The target is the ribonuclease VapC from a Deltaproteobacteria bacterium.

Target sequence: MTFDTIEDGATVFIDANVFIYHFTGTSSECTQLLAHCESGRLHGVTSALVLAEVCHRLMTIEAVERKLVPARNVVRKLTRRPDLIRQLSTYETAIESIPAMGIEVSGLSWEIVMNGLRLQRRYGLLTNDSLIIAAMLHSGIRLLATADRRLAAIDEIETLMPNHIR

Starting minibinder sequence: NPPDFPAFLRGVLNMMVRRIILEHRRRYGDRPVTRAEAEAELRRRLREKEVPAPPELIDYVLANHF

Predicted structure:
């Protein structure tokens, strides 16, 4: 299914790549979905885990884009250079803009972690993917907005994907 | 040809301009923000947040909205 099939008033869980594609200008559909959450046309929900992933990935994108480190082994190089991490600011500005979108942020609990382990076994999911699905199911949310095709095989949820990535 | 600007920085500036326009509409209703007003507010926010943006990128982004 695509984002344009979402009925007004629906509750949608927002995956990390939706935020990232919005901020990097990669998908106008992701930008429009987030605008619908901000306007109240949709009820957007995400997880603190998703936001941590967005923060980390945008931080590394900024470091490479500004040529502070090369694209190879970005995390290792930044770990050795806290002075470079302190120079980053664009990712912080992007993250600080998310609260205004009116997206509800759920925390993680031990119950969600344990349920995530069962999903890993059942579907062969990597840990972060399993925690996202576990957080959704804990909140009774069945709609996931993501560009990740790997999550489409999960029976308990319905995945919604952007048509166009630039 | 538009310059080859960094995609992430450009995306954040576009987001900031959209935010400025939206906030102005909410505050003043039908009176649209002018390009000059939007530029002044964008530059103020970039300084406050310490986001290094070349002047040519600022002009490019504003042109997309005005």
């Amino acid at each position: 299914m695509t984002f344009d099939t979402i009925e007004d008033g629906a509750t949608v869980f927002i995956d990390a790549n939706v935020f990232i594609y919005h901020f990097t200008g990669t998908s106008s559909e992701c930008t429009q979905l987030l605008a619908h959450c901000e306007s109240g046309r949709l009820h957007g929900v995400t997880s603190a885990l998703v936001l941590a992933e967005v923060c980390h990935r945008l931080m590394t994108i900024e470091a490479v884009e500004r040529k502070l480190v090369p694209a190879r082994n970005v995390v290792r190089k930044l770990t050795r250079r806290p002075d470079l991490i302190r120079q980053l600011s664009t990712y912080e500005t992007a993250i600080e803009s998310i609260p205004a979108m009116g997206i509800e942020v759920s925390g993680l609990s031990w119950e969600i972690v344990m349920n995530g382990l069962r999903l890993q076994r059942r579907y062969g999911l990597l840990t972060n993917d399993s925690l996202i699905i576990a957080a959704m199911l804990h909140s009774g949310i069945r709609l996931l907005a993501t560009a990740d095709r790997r999550l489409a095989a999960i029976d308990e949820i319905e995945t919604l994907m952007p048509n166009h990535i630039r | 040809n538009p310059p080859d600007f960094p995609a992430f920085l450009r995306g954040v500036l576009n987001m900031m301009v959209r935010r400025i326009i939206l906030e102005h509409r909410r505050r003043y209703g039908d009176r649209p923000v002018t390009r000059a007003e939007a530029e002044a507010e964008l530059r103020r926010r970039l300084r406050e947040k310490e986001v290094p943006a070349p002047p040519e990128l600022i002009d490019y982004v504003l042109a997309n909205h005005f």

Every structure and binding outcome here comes from prediction, and none has been measured.

## Mutant 1: F8Y and P52N

Together, F8Y and P52N score far below the starting design. Binder F8, in the first helix, normally packs among the target's F23, T24, L58, I61, E62, T90, Y91 and A94, while binder P52, in a loop, only grazes target R66 and S89. The mutant cannot be placed reliably on the target. A hydroxyl may be costly in that largely nonpolar pocket, or losing proline may loosen the loop, but the two effects cannot be separated. The starting design remains the parent sequence.

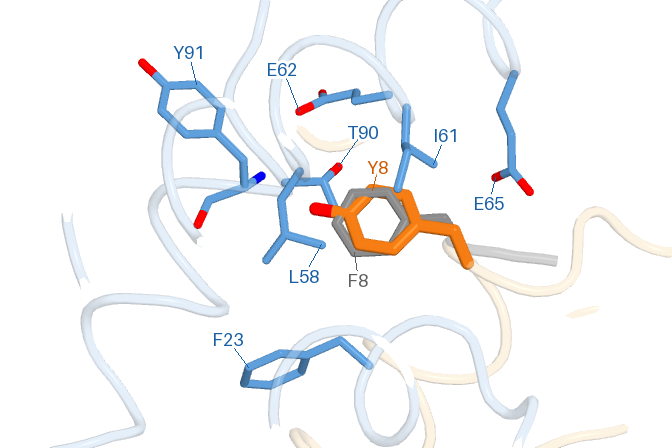
F8Y beside target F23, L58, I61, E62, E65, T90 and Y91, with the old side chain in gray, the new one in orange and target residues in blue. Throughout, dashed lines are the polar contacts of just the one model drawn; the description keeps to bonds found in a majority of the models.

## Mutant 2: G11Q and V51I

The combination of G11Q and V51I is predicted to improve binding. In the binder's first helix, G11 hardly reaches target F23, whereas Q11 packs against F23 and G25 and hydrogen-bonds to the backbone of H22. In the binder's loop, V51 rests on target S89, and the larger I51 also covers T90 and T93. Binder R18 gains a salt bridge to target E38 as well. Both new side chains seem to fill unused space, though neither can be credited alone. This mutant becomes the parent sequence.

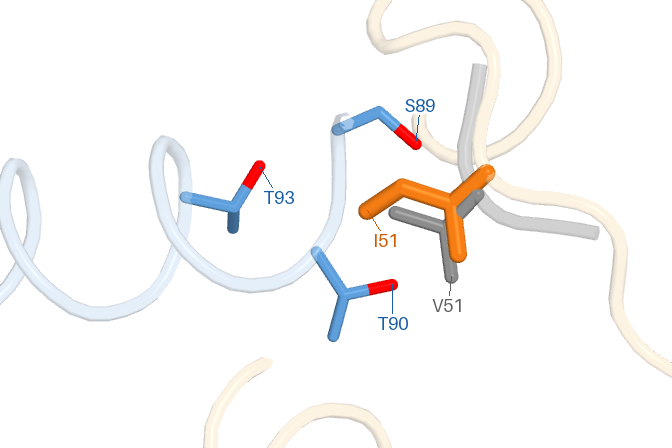
V51I with target S89, T90 and T93.

## Mutant 3: A7P

A7P scores level with the parent sequence. Binder A7, at the start of the first helix, makes a backbone hydrogen bond to target E65. Proline has no amide hydrogen to donate and only brushes target F23, T24 and E65. Its good fit at the beginning of helices may offset the lost bond. A7 stays.

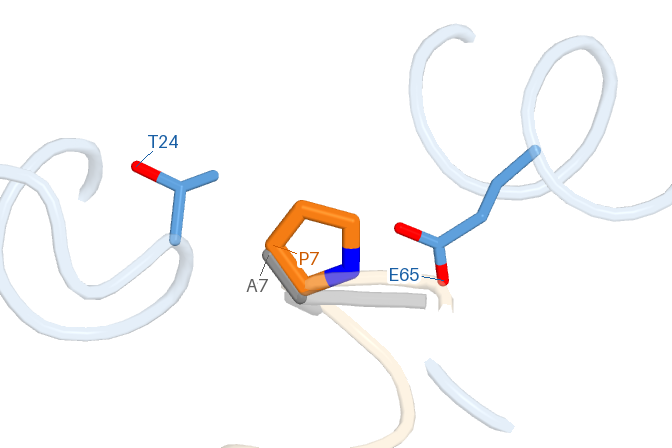
A7P with target T24 and E65.

## Mutant 4: L22R

L22R is expected to leave affinity about the same. Binder L22, further along the first helix, makes only glancing contact with target E38. R22 packs against that glutamate and forms a salt bridge, but binder R18 loses its own bridge to it. One arginine appears simply to replace the other, and the mutation is not kept.

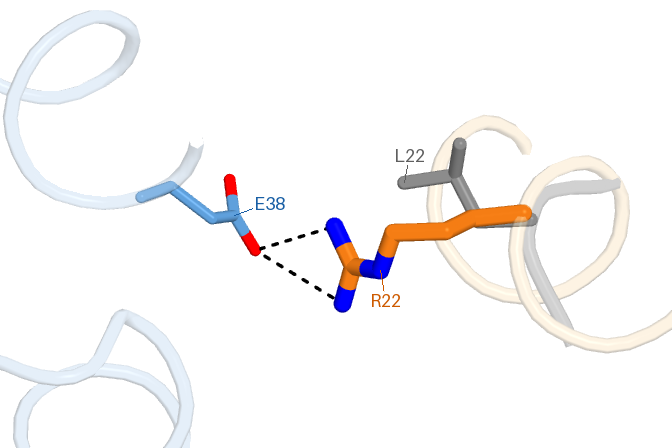
L22R with target E38.

## Mutant 5: M15F

M15F is predicted to impair binding severely. Binder M15, in the first helix, lies against target T93 and S97, and with phenylalanine there the complex has no dependable arrangement. A rigid ring is less adaptable than methionine, but the contacts do not establish why this sequence fares so poorly. The parent sequence is unchanged.

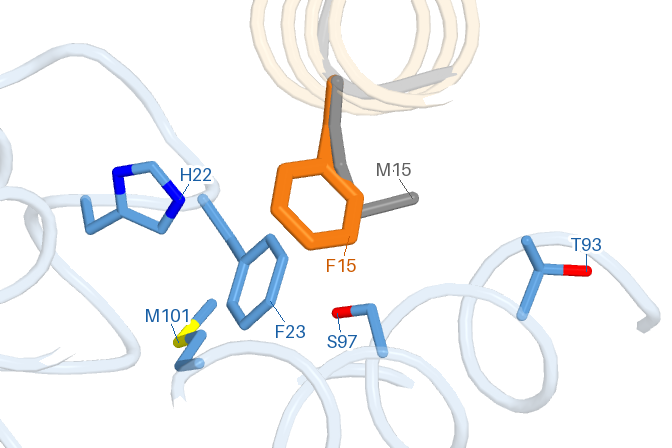
M15F laid onto the parent's pose, with target H22, F23, T93, S97 and M101.

## Mutant 6: A7P and R19F

With A7P and R19F, the binder scores below the parent sequence. P7 again gives up the backbone hydrogen bond to target E65. In the first helix, binder R19 only skims target S97 and A100, while F19 packs on both. Since A7P alone makes little difference, suspicion falls on R19F or the pairing. The added packing does not explain the decline, although removing a positive charge near an acidic surface might contribute. Neither mutation is retained.

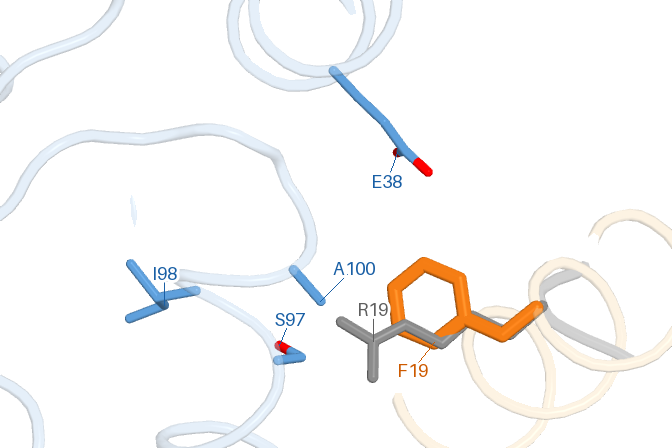
R19F with target E38, S97, I98 and A100.

## Mutant 7: K49R

K49R makes no appreciable difference to predicted binding. Binder K49, in the second helix, forms a salt bridge with target E96. R49 preserves it and adds packing against target T93, which suggests that either basic side chain serves here. K49 stays.

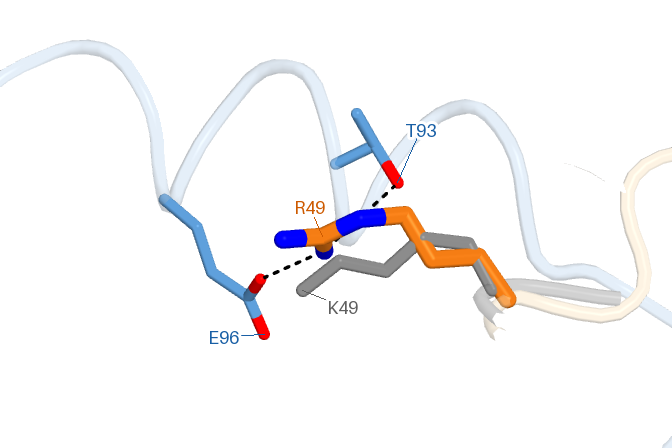
K49R with target T93 and E96.

## Mutant 8: R18L

R18L is expected to reduce affinity sharply. Binder R18 supplies the first helix's salt bridge to target E38, which leucine cannot make, and the mutant finds no convincing position on the target. The charge pair probably helps locate this part of the helix. R18 is retained.

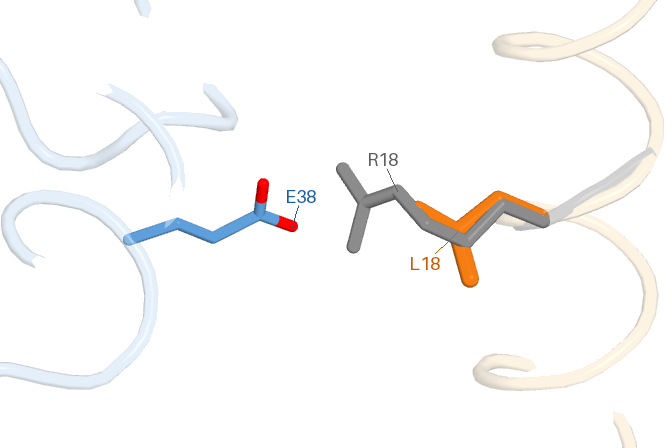
R18L laid onto the parent's pose, with target E38.

## Mutant 9: N14D and M15F

N14D with M15F scores above the parent sequence. Binder position 14, in the first helix, has no persistent target contact as either asparagine or aspartate. F15 keeps methionine's packing on target T93 and S97 and extends to A100. Binder A7 and V12 gain packing on target T24 and A94, respectively, while binder Q11 loses target G25 and binder I51 loses target T93.

M15F alone scores far below this same parent, so N14D changes how the ring is tolerated. The aspartate might stabilize the helix by pairing with binder R18 one turn away, but that is conjecture, and N14D is not tested alone. Both mutations enter the parent sequence.

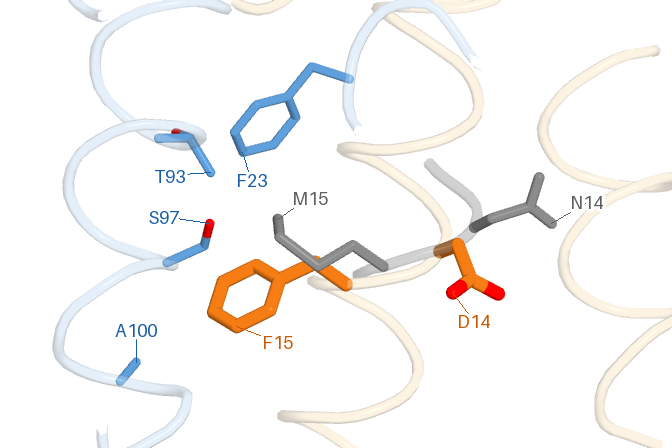
M15F and N14D with target F23, T93, S97 and A100.

## Mutant 10: F8L

F8L is predicted to improve binding. Like F8, binder L8 packs on target F23, L58, I61, E62 and T90 and makes a backbone hydrogen bond to E65. It no longer reaches target Y91 or A94, but gains a backbone-to-backbone hydrogen bond with F23. Binder Q11 now packs on target H22, while binder L9 loses its backbone bond to target E65. The smaller nonpolar side chain may let the start of the helix settle closer to the target's backbone. L8 is carried forward.

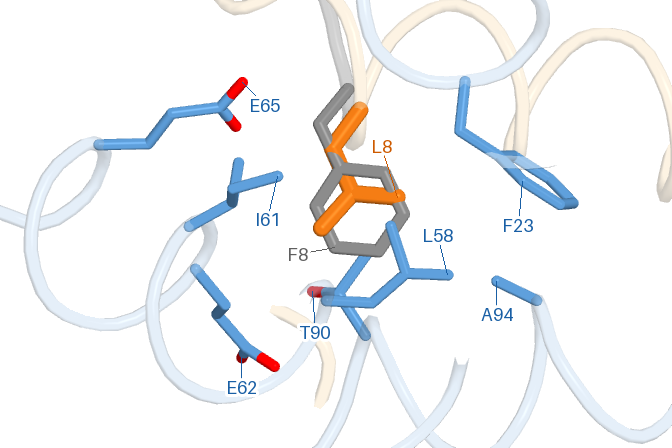
F8L with target F23, L58, I61, E62, E65, T90 and A94.

## Mutant 11: L22R and K49R

L22R plus K49R scores about the same as the parent sequence. Binder L22 now has no lasting target contact, and R22 merely brushes target E38 and A100. R49 trades lysine's salt bridge with target E96 for faint contact with S89, T93 and E96, so that bridge seems dispensable here. Neither mutation is kept.

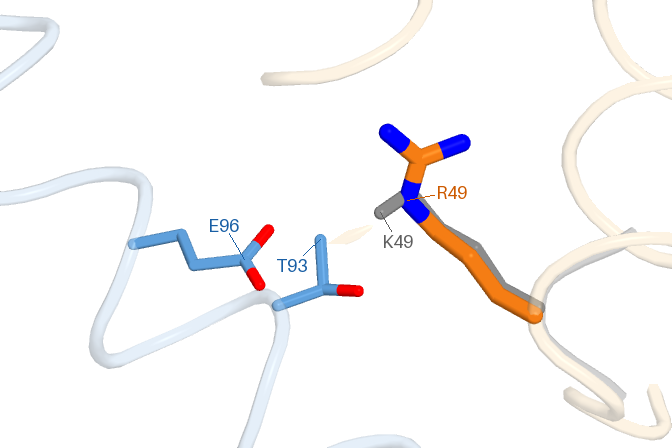
K49R with target T93 and E96.

## Mutant 12: R19F and L22R

Predicted binding holds steady with R19F and L22R. Binder R19 grazes target A100, and F19 makes no consistent contact. R22, unlike leucine, forms a salt bridge with target E38 and a hydrogen bond to the backbone of A100, while binder K49 gains packing on target T93. These gains may offset a cost from R19F, or simply be worth little. The parent sequence stands.

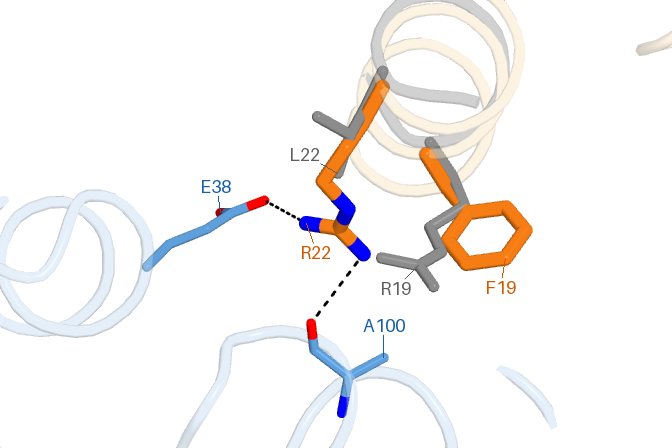
L22R and R19F with target E38 and A100.

## Mutant 13: A36G and K49R

A36G together with K49R scores on a par with the parent sequence. Binder position 36, in the second helix, has no regular target contact before or after. R49 loses the salt bridge to target E96 and lightly touches S89, T93 and E96, while binder L9 regains its backbone bond to target E65. These small exchanges may cancel, and both mutations are dropped.

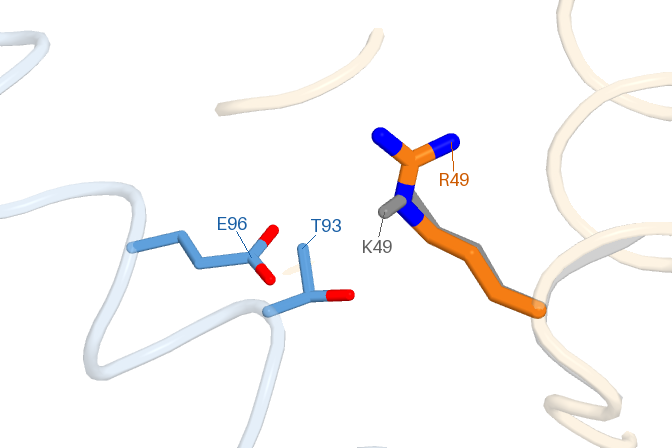
K49R with target T93 and E96.

## Mutant 14: A7P

On the current parent sequence, A7P is expected to have little effect on affinity. P7 keeps alanine's packing against target T24 but loses the backbone hydrogen bond to E65. That single bond again appears expendable, and A7 stays.

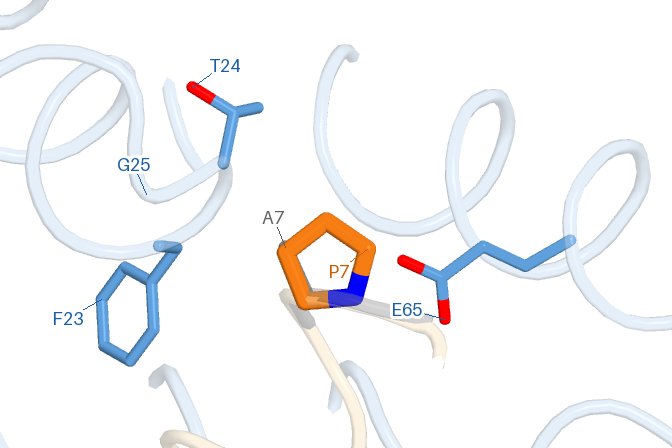
A7P with target F23, T24, G25 and E65.

## Mutant 15: K49R

K49R alone scores level with the current parent sequence. R49 maintains the salt bridge to target E96 and adds a hydrogen bond to T93. Exposed polar contacts compete with water, which may explain why the extra bond brings no gain. Lysine is retained.

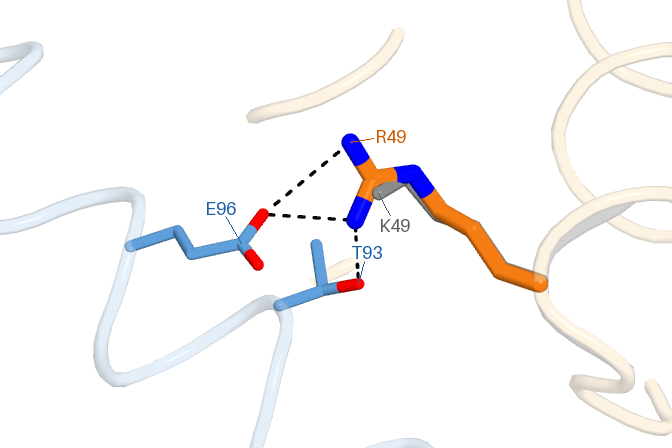
K49R with target T93 and E96.

## Mutant 16: L8Y and Q11L

L8Y and Q11L together are predicted to impair binding greatly. Binder Y8 keeps the backbone bond with target F23 and packs on F23, I61, E62, E65 and T90, but loses leucine's contact with L58. Binder positions 7 and 8 both lose their backbone bonds to target E65. L11 still packs on target H22 and F23 but cannot make glutamine's hydrogen bond to the H22 backbone. Binder F15 gains packing on target E96.

Tyrosine may seat poorly in the pocket, consistent with mutant 1, but it is never tested alone and the loss of Q11 could matter as much. Neither mutation is kept.

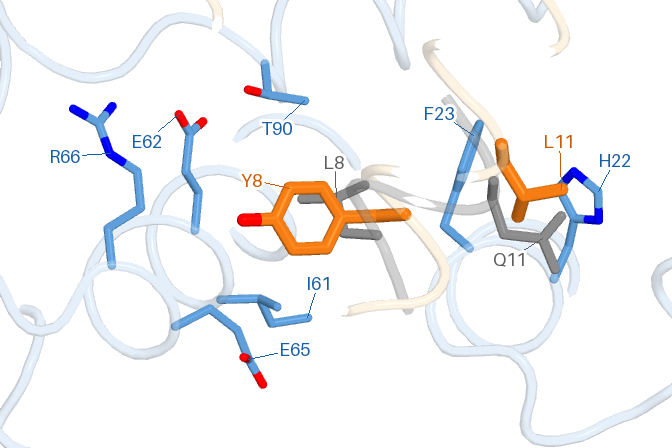
L8Y and Q11L with target H22, F23, I61, E62, E65, R66 and T90.

## The resulting design

The best design is mutant 10, carrying F8L, G11Q, N14D, M15F and V51I. It scores far above the starting design, and its interface is predicted with confidence.

Final sequence: NPPDFPALLRQVLDFMVRRIILEHRRRYGDRPVTRAEAEAELRRRLREKEIPAPPELIDYVLANHF

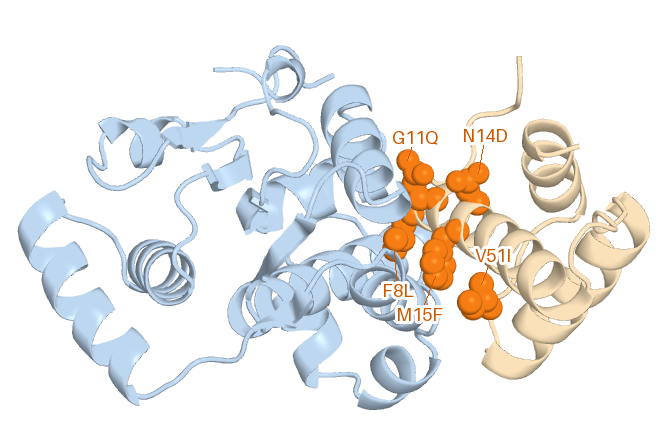
The final complex, with the target in pale blue, the binder in pale orange and side chains that differ from the start as orange spheres.

## What the predictions favor

The predictions favor an interface carried by the binder's first helix. Position 8 suits a nonpolar side chain, leucine over phenylalanine, in the pocket formed by target F23, L58, I61, E62 and T90, with the binder's backbone bonding to target F23 and E65. Glutamine fits position 11, where it can both pack and bond to the target's H22 backbone. Binder V12, F15 and M16 lay nonpolar side chains along the target helix spanning T90 to A100, with F15 favored only alongside D14. Position 18 calls for a positive charge facing target E38.

In the binder's loop, E50 makes a backbone bond to target S89, I51 covers S89 and T90, and P52 rests on R66. Lysine and arginine serve equally at binder position 49, near target E96.

The predictions argue against leucine at 18 and F15 without D14. Less certainly, because these mutations only appear in pairs, they discourage tyrosine at 8, leucine at 11, phenylalanine at 19 and asparagine at 52. Proline at 7 and additional polar contacts from arginine at 22 or 49 bring no predicted benefit.